# A nanobody on the helices of a tetratricopeptide repeat protein

Our target was a tetratricopeptide repeat protein, or possibly one domain of it: MSRIEKLLEFMKTSGKDSFLQHALALEYIKVDKDEEARKLFNELLLREPTYIGSYYHLGKLLERVADFDKAIRIYKRGMEEAKKAGDQHSYNELQGALEDLEE

The starting binder was this nanobody: EVQVVESGGGLVQPGGSLRLSCAASGFSSSIVIDIFAWYRQAPGNQHERVAIIRLGGSTDYRDSVKGRFTISRDNAKNTGYLQMNSLKSEDTAVYYCATLLRRKSGRRNEKHYWGQGTQVTVSS

A model of the two together, with the target as the first chain:
Amino acid sequence: MSRIEKLLEFMKTSGKDSFLQHALALEYIKVDKDEEARKLFNELLLREPTYIGSYYHLGKLLERVADFDKAIRIYKRGMEEAKKAGDQHSYNELQGALEDLEE
Amino acid sequence: EVQVVESGGGLVQPGGSLRLSCAASGFSSSIVIDIFAWYRQAPGNQHERVAIIRLGGSTDYRDSVKGRFTISRDNAKNTGYLQMNSLKSEDTAVYYCATLLRRKSGRRNEKHYWGQGTQVTVSS
């Protein structure tokens, strides 16, 4: 059973689970299903804005489709959530991505 | 080859305690476990998330286990734990450890890995 098929089986019974949605989105990125991945990350972050790990990947997807303004907003929002949670590692990763984009 | 192996399941009476372990191995020092999560499935029921702990230490719990279960991790041992106290018959299930591994340098090549499951039975 593929990684995607296994995740979909779990999500059939736990479809609103941020860990599973994030993991599935990563698998979709690997097979060039960026639209599906973007939808998962958007739904995930609407439901659980404190799921900090997803902001980086959503920002990178938005850069790939040249929606740089939205990518900037997503990185900044992720930095705000990381700061609130005391997650310096995630804050620094998001800050680096934002700085590379604004240079 | 990355392996995720659960242990610590068993038969326990209501009100008892068990400690589950999730040992992850088979990856280089350039890899870190970003997330440990515990899921469970009772016969005939849906899978459900029990608890999650992130690399930074933040946690989240299913409401029905709050105050009874504690998730923790030992990053030096690449091991996650689920301390289960005040066990009830409704906690009977196969418990699965799920992990999200990533490079220390960033999130580009994150992958998930699952254990085989360990049985927890709460019965008088």

Let's look at the site, numbering each chain sequentially rather than by an antibody scheme. On one side, the target's F10, F19 and L20 formed a hydrophobic patch, covered by the binder's framework and parts of all three CDR loops. From there, CDR3 ran past the target's R3, H22, A23 and K30, and on toward Y56, H57, H89 and E93.

Each round compared a variant with the incumbent, the best design up to that point. Every structure, and every verdict on whether binding rose, fell or held, was computed rather than measured.

## CDR3 along the helical face

We begin with S105P, at a binder serine that only grazed the target's E93. The calculation rated the variant about level with the start, which stayed the incumbent. Proline made no lasting contact, so the loop probably tolerated its rigidity without getting anything in return.

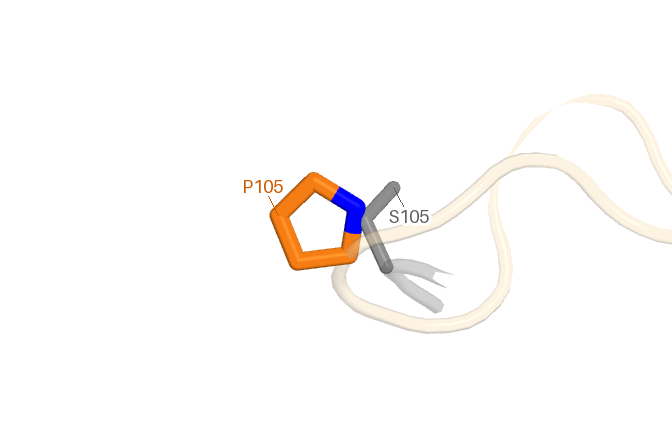
S105P, with the old side chain in gray and the new in orange; target residues, blue in these close-ups, are too distant to appear here. In every panel, a dashed line is a polar contact in that particular model; the discussion ignores those that don't recur across predictions.

Round two tried H112K. This histidine lay against the target's R3, L7, A23 and E27, with a backbone hydrogen bond to R3. The variant was predicted to bind far worse and could not be placed reliably on the target. A long, positive side chain may have been a poor match for a partly nonpolar spot beside an arginine.

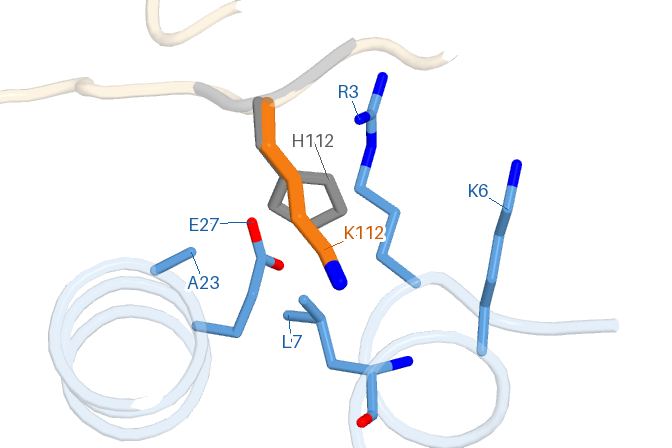
H112K, laid onto the incumbent's pose, with target residues R3, K6, L7, A23 and E27.

Next came E110A. The glutamate hydrogen-bonded to the target's H22 and H57, rested on L26 and had a backbone hydrogen bond with K30. The result was a large predicted loss, with no dependable model of the complex. Alanine has no side-chain oxygens to offer the histidines, which was the likely problem.

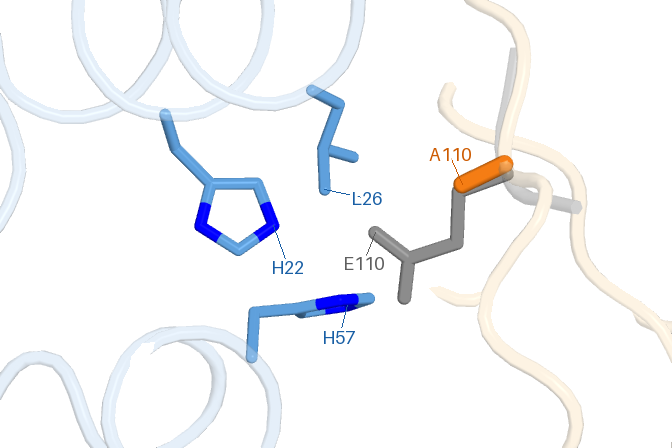
E110A beside the target's H22, L26 and H57.

Round four combined T99I, R102H and R107F. The binder's T99 skimmed the target's F19, and both arginines formed salt bridges with E93. R102 also hydrogen-bonded to H89, while R107 did so to S90 and lay across Y56 and H57. This combination underperformed in silico, and its placement was uncertain. Losing positive charge near E93 may have mattered, but no single replacement could be blamed.

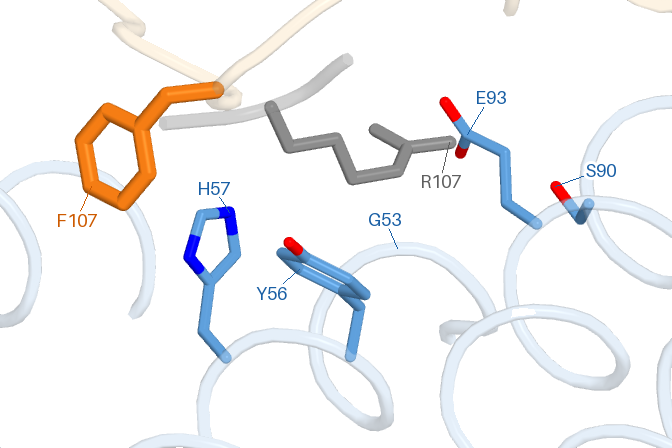
R107F, superimposed on the incumbent's pose, among target residues G53, Y56, H57, S90 and E93.

With H112W, we return to the histidine that met the target's R3, L7, A23 and E27. Tryptophan was disfavored by the calculation. No trustworthy pose emerged, so we can only infer that its double ring was too bulky for the space.

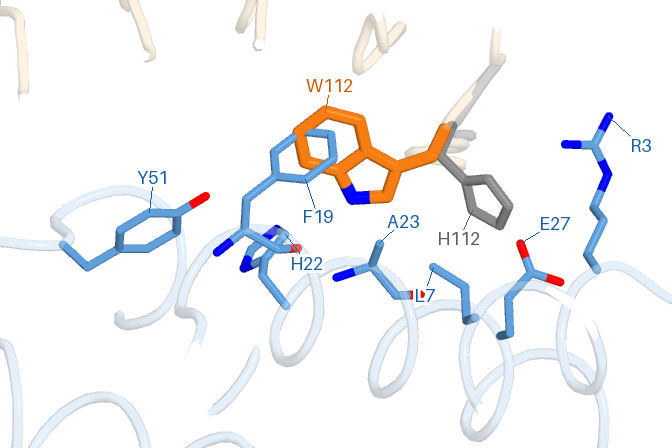
H112W, overlaid on the incumbent's pose, with target residues including R3, F19, H22 and A23.

## Between the target's Y56 and A23

Round six reversed a charge with R108D, where the arginine had no persistent partner on the target. The variant outperformed the start in silico and became the incumbent. Aspartate hydrogen-bonded to the target's Y56, plausibly because a carboxylate is a good acceptor for a tyrosine hydroxyl. Elsewhere, the binder's Y39 picked up the target's F10, while its H47 lost a backbone hydrogen bond to S14.

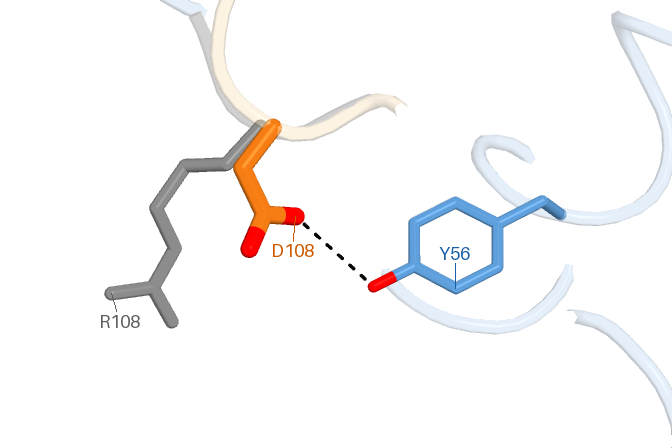
R108D next to the target's Y56.

On that background came E110Y, replacing the glutamate that still bonded to the target's H22 and H57 and leaned on L26 and H57. It was expected to hurt badly, and the binding geometry was left unresolved. Tyrosine can hydrogen-bond, but a large neutral ring apparently could not stand in for the carboxylate.

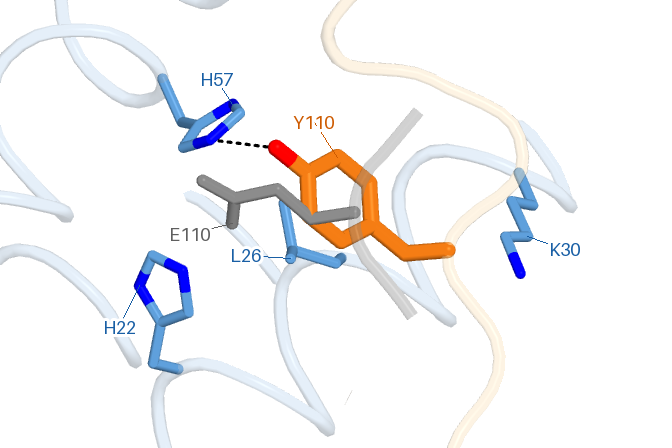
E110Y with the target's H22, L26, K30 and H57.

Round eight was H112V. In this incumbent, the histidine touched the target's A23 and kept its backbone bond to R3. Valine was predicted to bind far better and was carried forward. It preserved both contacts and added the target's F19. The binder's A37 also reached F19 and its H47 engaged E9 and T13, although the salt bridge from its R54 to the target's E48 disappeared. Put this beside lysine and tryptophan, and the likely lesson is that a compact hydrophobic side chain let the surfaces settle together.

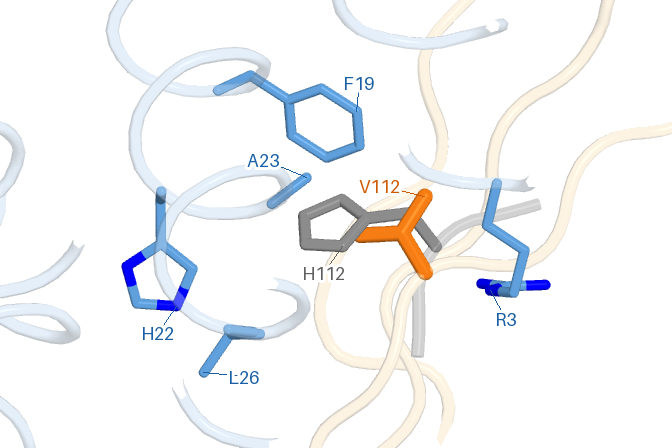
H112V amid target residues R3, F19, H22, A23 and L26.

## The loop near H89 and H57

R102S shortened an arginine that lay against the target's H89 and hydrogen-bonded to it. Predicted binding was essentially unchanged, so the incumbent stayed. Serine held no stable contact, and the binder's G106 lost its backbone bond to E93, but its R54 and R107 gained contacts with the target's Y51 and G53, respectively. Either these compensated, or the H89 contact was worth little.

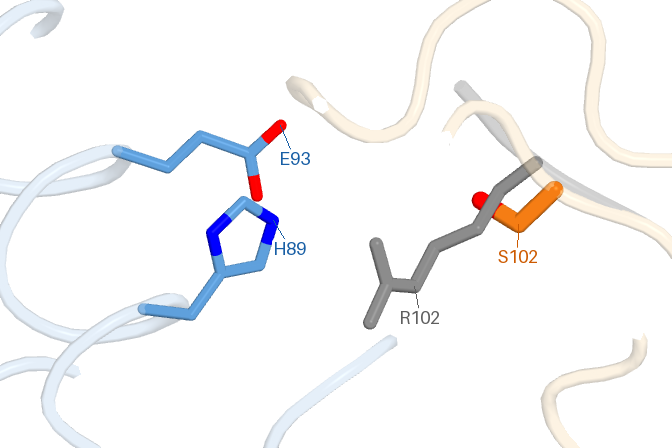
R102S near the target's H89 and E93.

Round ten brought together R103T, G106T and E110N. R103 brushed the target's H89, G106 made that backbone bond to E93, and E110 bridged H22 and H57. The calculation strongly disfavored the trio and gave no reliable pose. Removing the charge at 110 would fit the earlier losses there, though either threonine could have contributed.

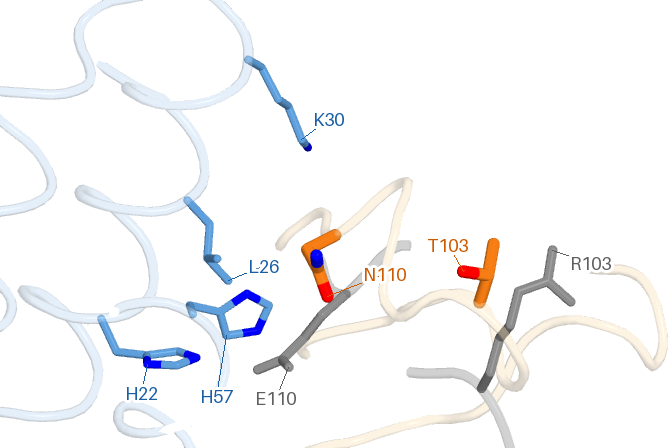
E110N and R103T, shown with target residues H22, L26, K30 and H57.

## Around the target's E27 and K30

Now consider K111R. The lysine lay against the target's R3 and K30, both positively charged like itself. This replacement was a predicted gain and gave us a new incumbent. Arginine kept those neighbors but added a salt bridge to the target's E27, which its longer reach and broad guanidinium group probably made possible. The binder's Y113 also met R3, and its H47 traded the E9 contact for a backbone bond to S14.

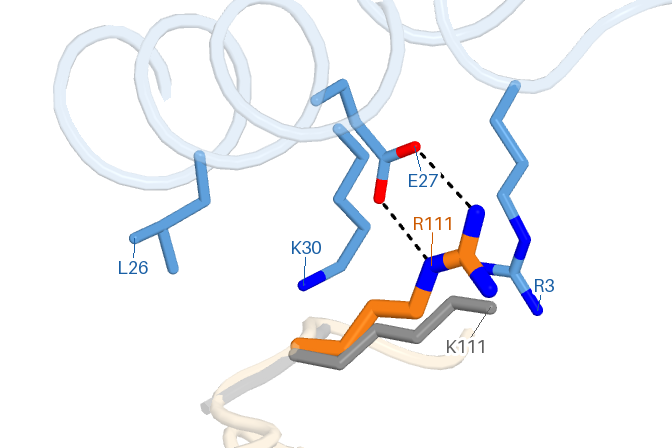
K111R among the target's R3, L26, E27 and K30.

R111A then cut back that same arginine, with its E27 bridge and its contacts to R3 and K30. The variant was predicted to bind worse. Alanine made only glancing contact with those residues and L26, suggesting that the salt bridge and packing had outweighed any repulsion between like charges.

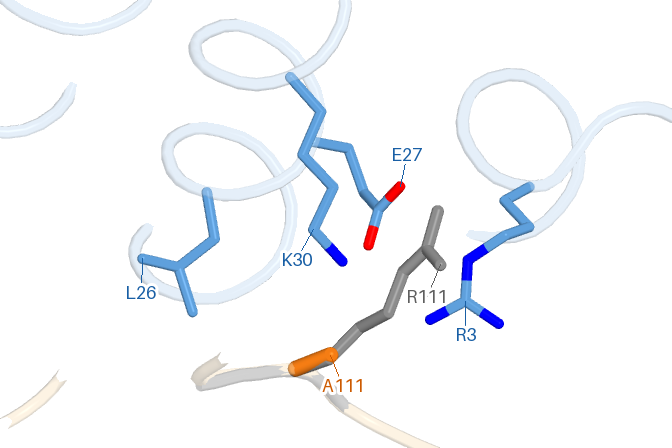
R111A facing the target's R3, L26, E27 and K30.

## The Y56 and E93 region and the interface margins

Round thirteen made three conservative replacements: R107K, D108N and E110D. R107 spanned the target's Y56, H57, S90 and E93, D108 by now only brushed Y56, and E110 bonded to H22, H57 and, through the backbone, K30. Together they underperformed in silico. K107 lost its hold on the target, while N108 moved against Y56 and hydrogen-bonded to H57 and E93. D110 kept H57 and L26 but lost the bonds to H22 and K30. Aspartate may have been too short to span both histidines, although its effect was not isolated.

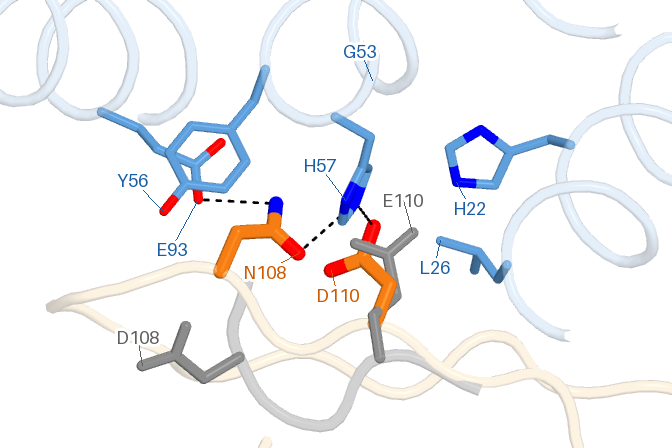
E110D and D108N with target residues including H22, Y56, H57 and E93.

Over in CDR1, I33V trimmed an isoleucine that had no regular contact with the target. The calculation showed no real preference, and the incumbent remained. Valine found no partner either, so the missing methyl group presumably mattered little.

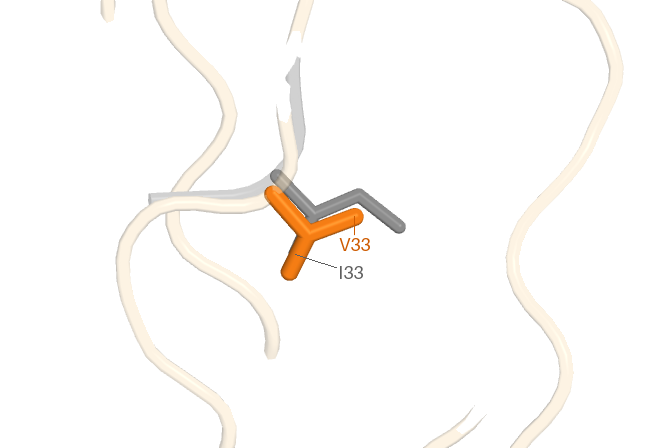
I33V, with no target residue near enough to draw.

N109D put a negative charge on a CDR3 position that also lacked a steady partner. It came out about even in silico and was not adopted. The aspartate stayed unengaged, which suggests that charge alone achieved little here.

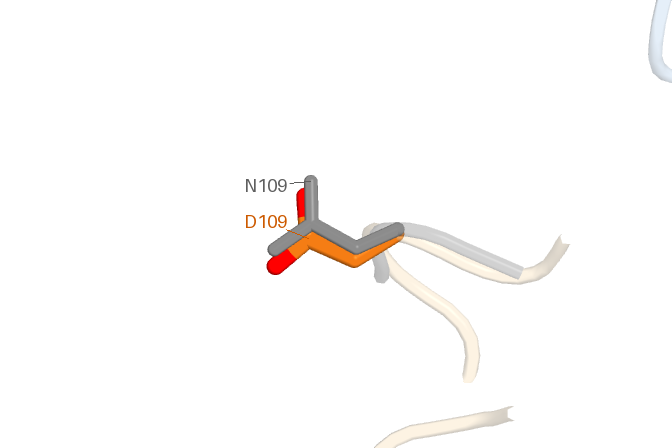
N109D, with no target residue within drawing range.

Round sixteen combined I33V, R107S and N109D. Of the old residues, only R107 engaged the target, covering Y56 and H57, hydrogen-bonding to S90 and pairing with E93. The combination was favored by the calculation, and all three replacements were carried forward. Serine touched Y56 and bonded to E93 through both backbone and side chain, as G106 gave up its own bond there. The binder's D108 regained its hydrogen bond to Y56 and rested against it, while V33 and D109 stayed out of contact. A small polar residue at 107 may have let the loop sit more snugly. Since the other two replacements were neutral separately, R107S was the likeliest contributor, but it was never tried alone.

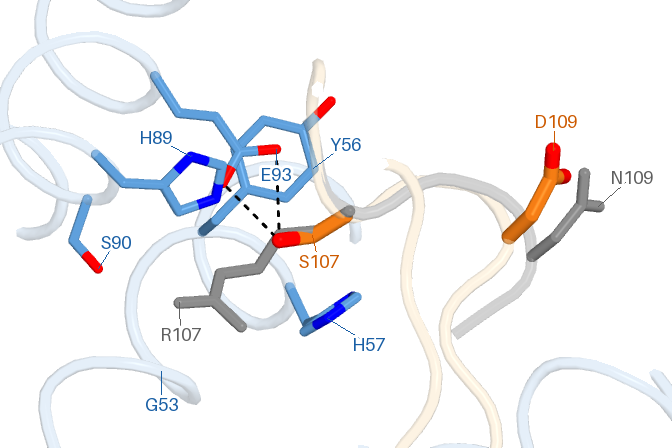
R107S and N109D with target residues including Y56, H57, S90 and E93.

Round seventeen tried L100T, G106R and R111G. L100 lightly touched the target's F19 and L26, G106 skimmed H89 and E93, and R111 paired with E27 while lying against R3 and K30. The predicted loss was large. T100 remained marginal, R106 found no stable partner, and G111 scarcely reached E27 and K30. The binder's R102 gained a salt bridge to E93, but S107 lost its backbone bond there and D108 let go of Y56. Removing R111 probably contributed, given the alanine result, though the three effects could not be separated.

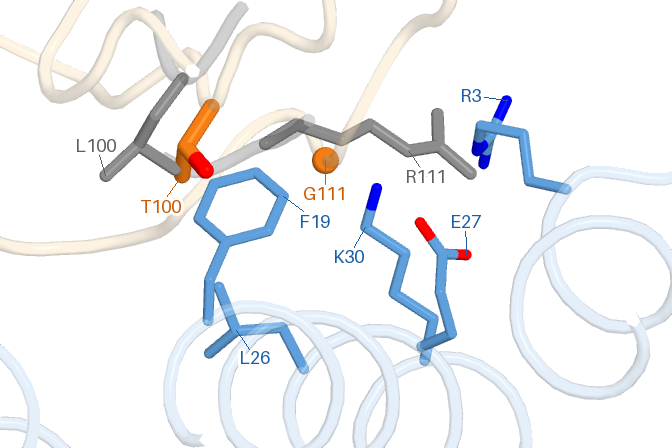
R111G and L100T with the target's R3, F19, L26, E27 and K30.

## The whole interface

The best design came from round sixteen. It carried I33V, R107S, R108D, N109D, K111R and H112V, had a confidently modelled interface, and was predicted to bind far better than the start.

Here is its sequence: EVQVVESGGGLVQPGGSLRLSCAASGFSSSIVVDIFAWYRQAPGNQHERVAIIRLGGSTDYRDSVKGRFTISRDNAKNTGYLQMNSLKSEDTAVYYCATLLRRKSGSDDERVYWGQGTQVTVSS

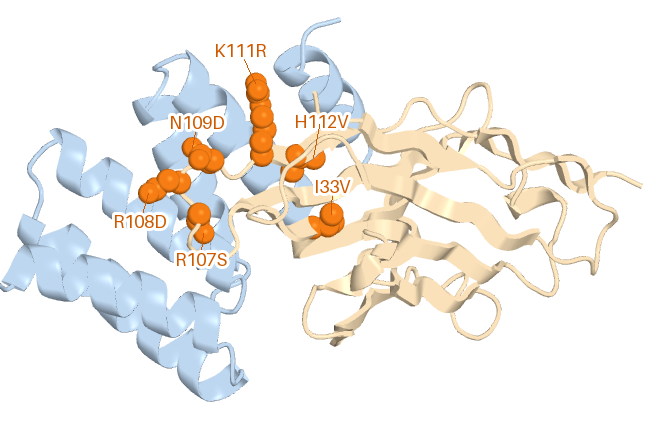
The whole final complex, with the target in pale blue, the binder in pale orange and the side chains that differ from the start as orange spheres.

So what does this target want? The models favored covering its F10, F19 and L20 with nonpolar and aromatic side chains, including the binder's I35, A37, Y39, I52, Y96, A98 and W114, while Y39 and R49 supplied polar partners for its D17. Those positions were never varied, so their importance is inferred from contacts alone.

In CDR3, the predictions favored a compact hydrophobic valine at 112 against the target's F19 and A23, a glutamate at 110 spanning H22 and H57, and an arginine at 111 reaching E27. They also favored aspartate at 108 beside Y56 and, at least in combination, serine at 107 beside E93. Binder positions 33, 102, 105 and 109 tolerated the single replacements tried. What the calculations advised against was lysine or tryptophan at 112, stripping the side chain from 111, and giving up the glutamate at 110.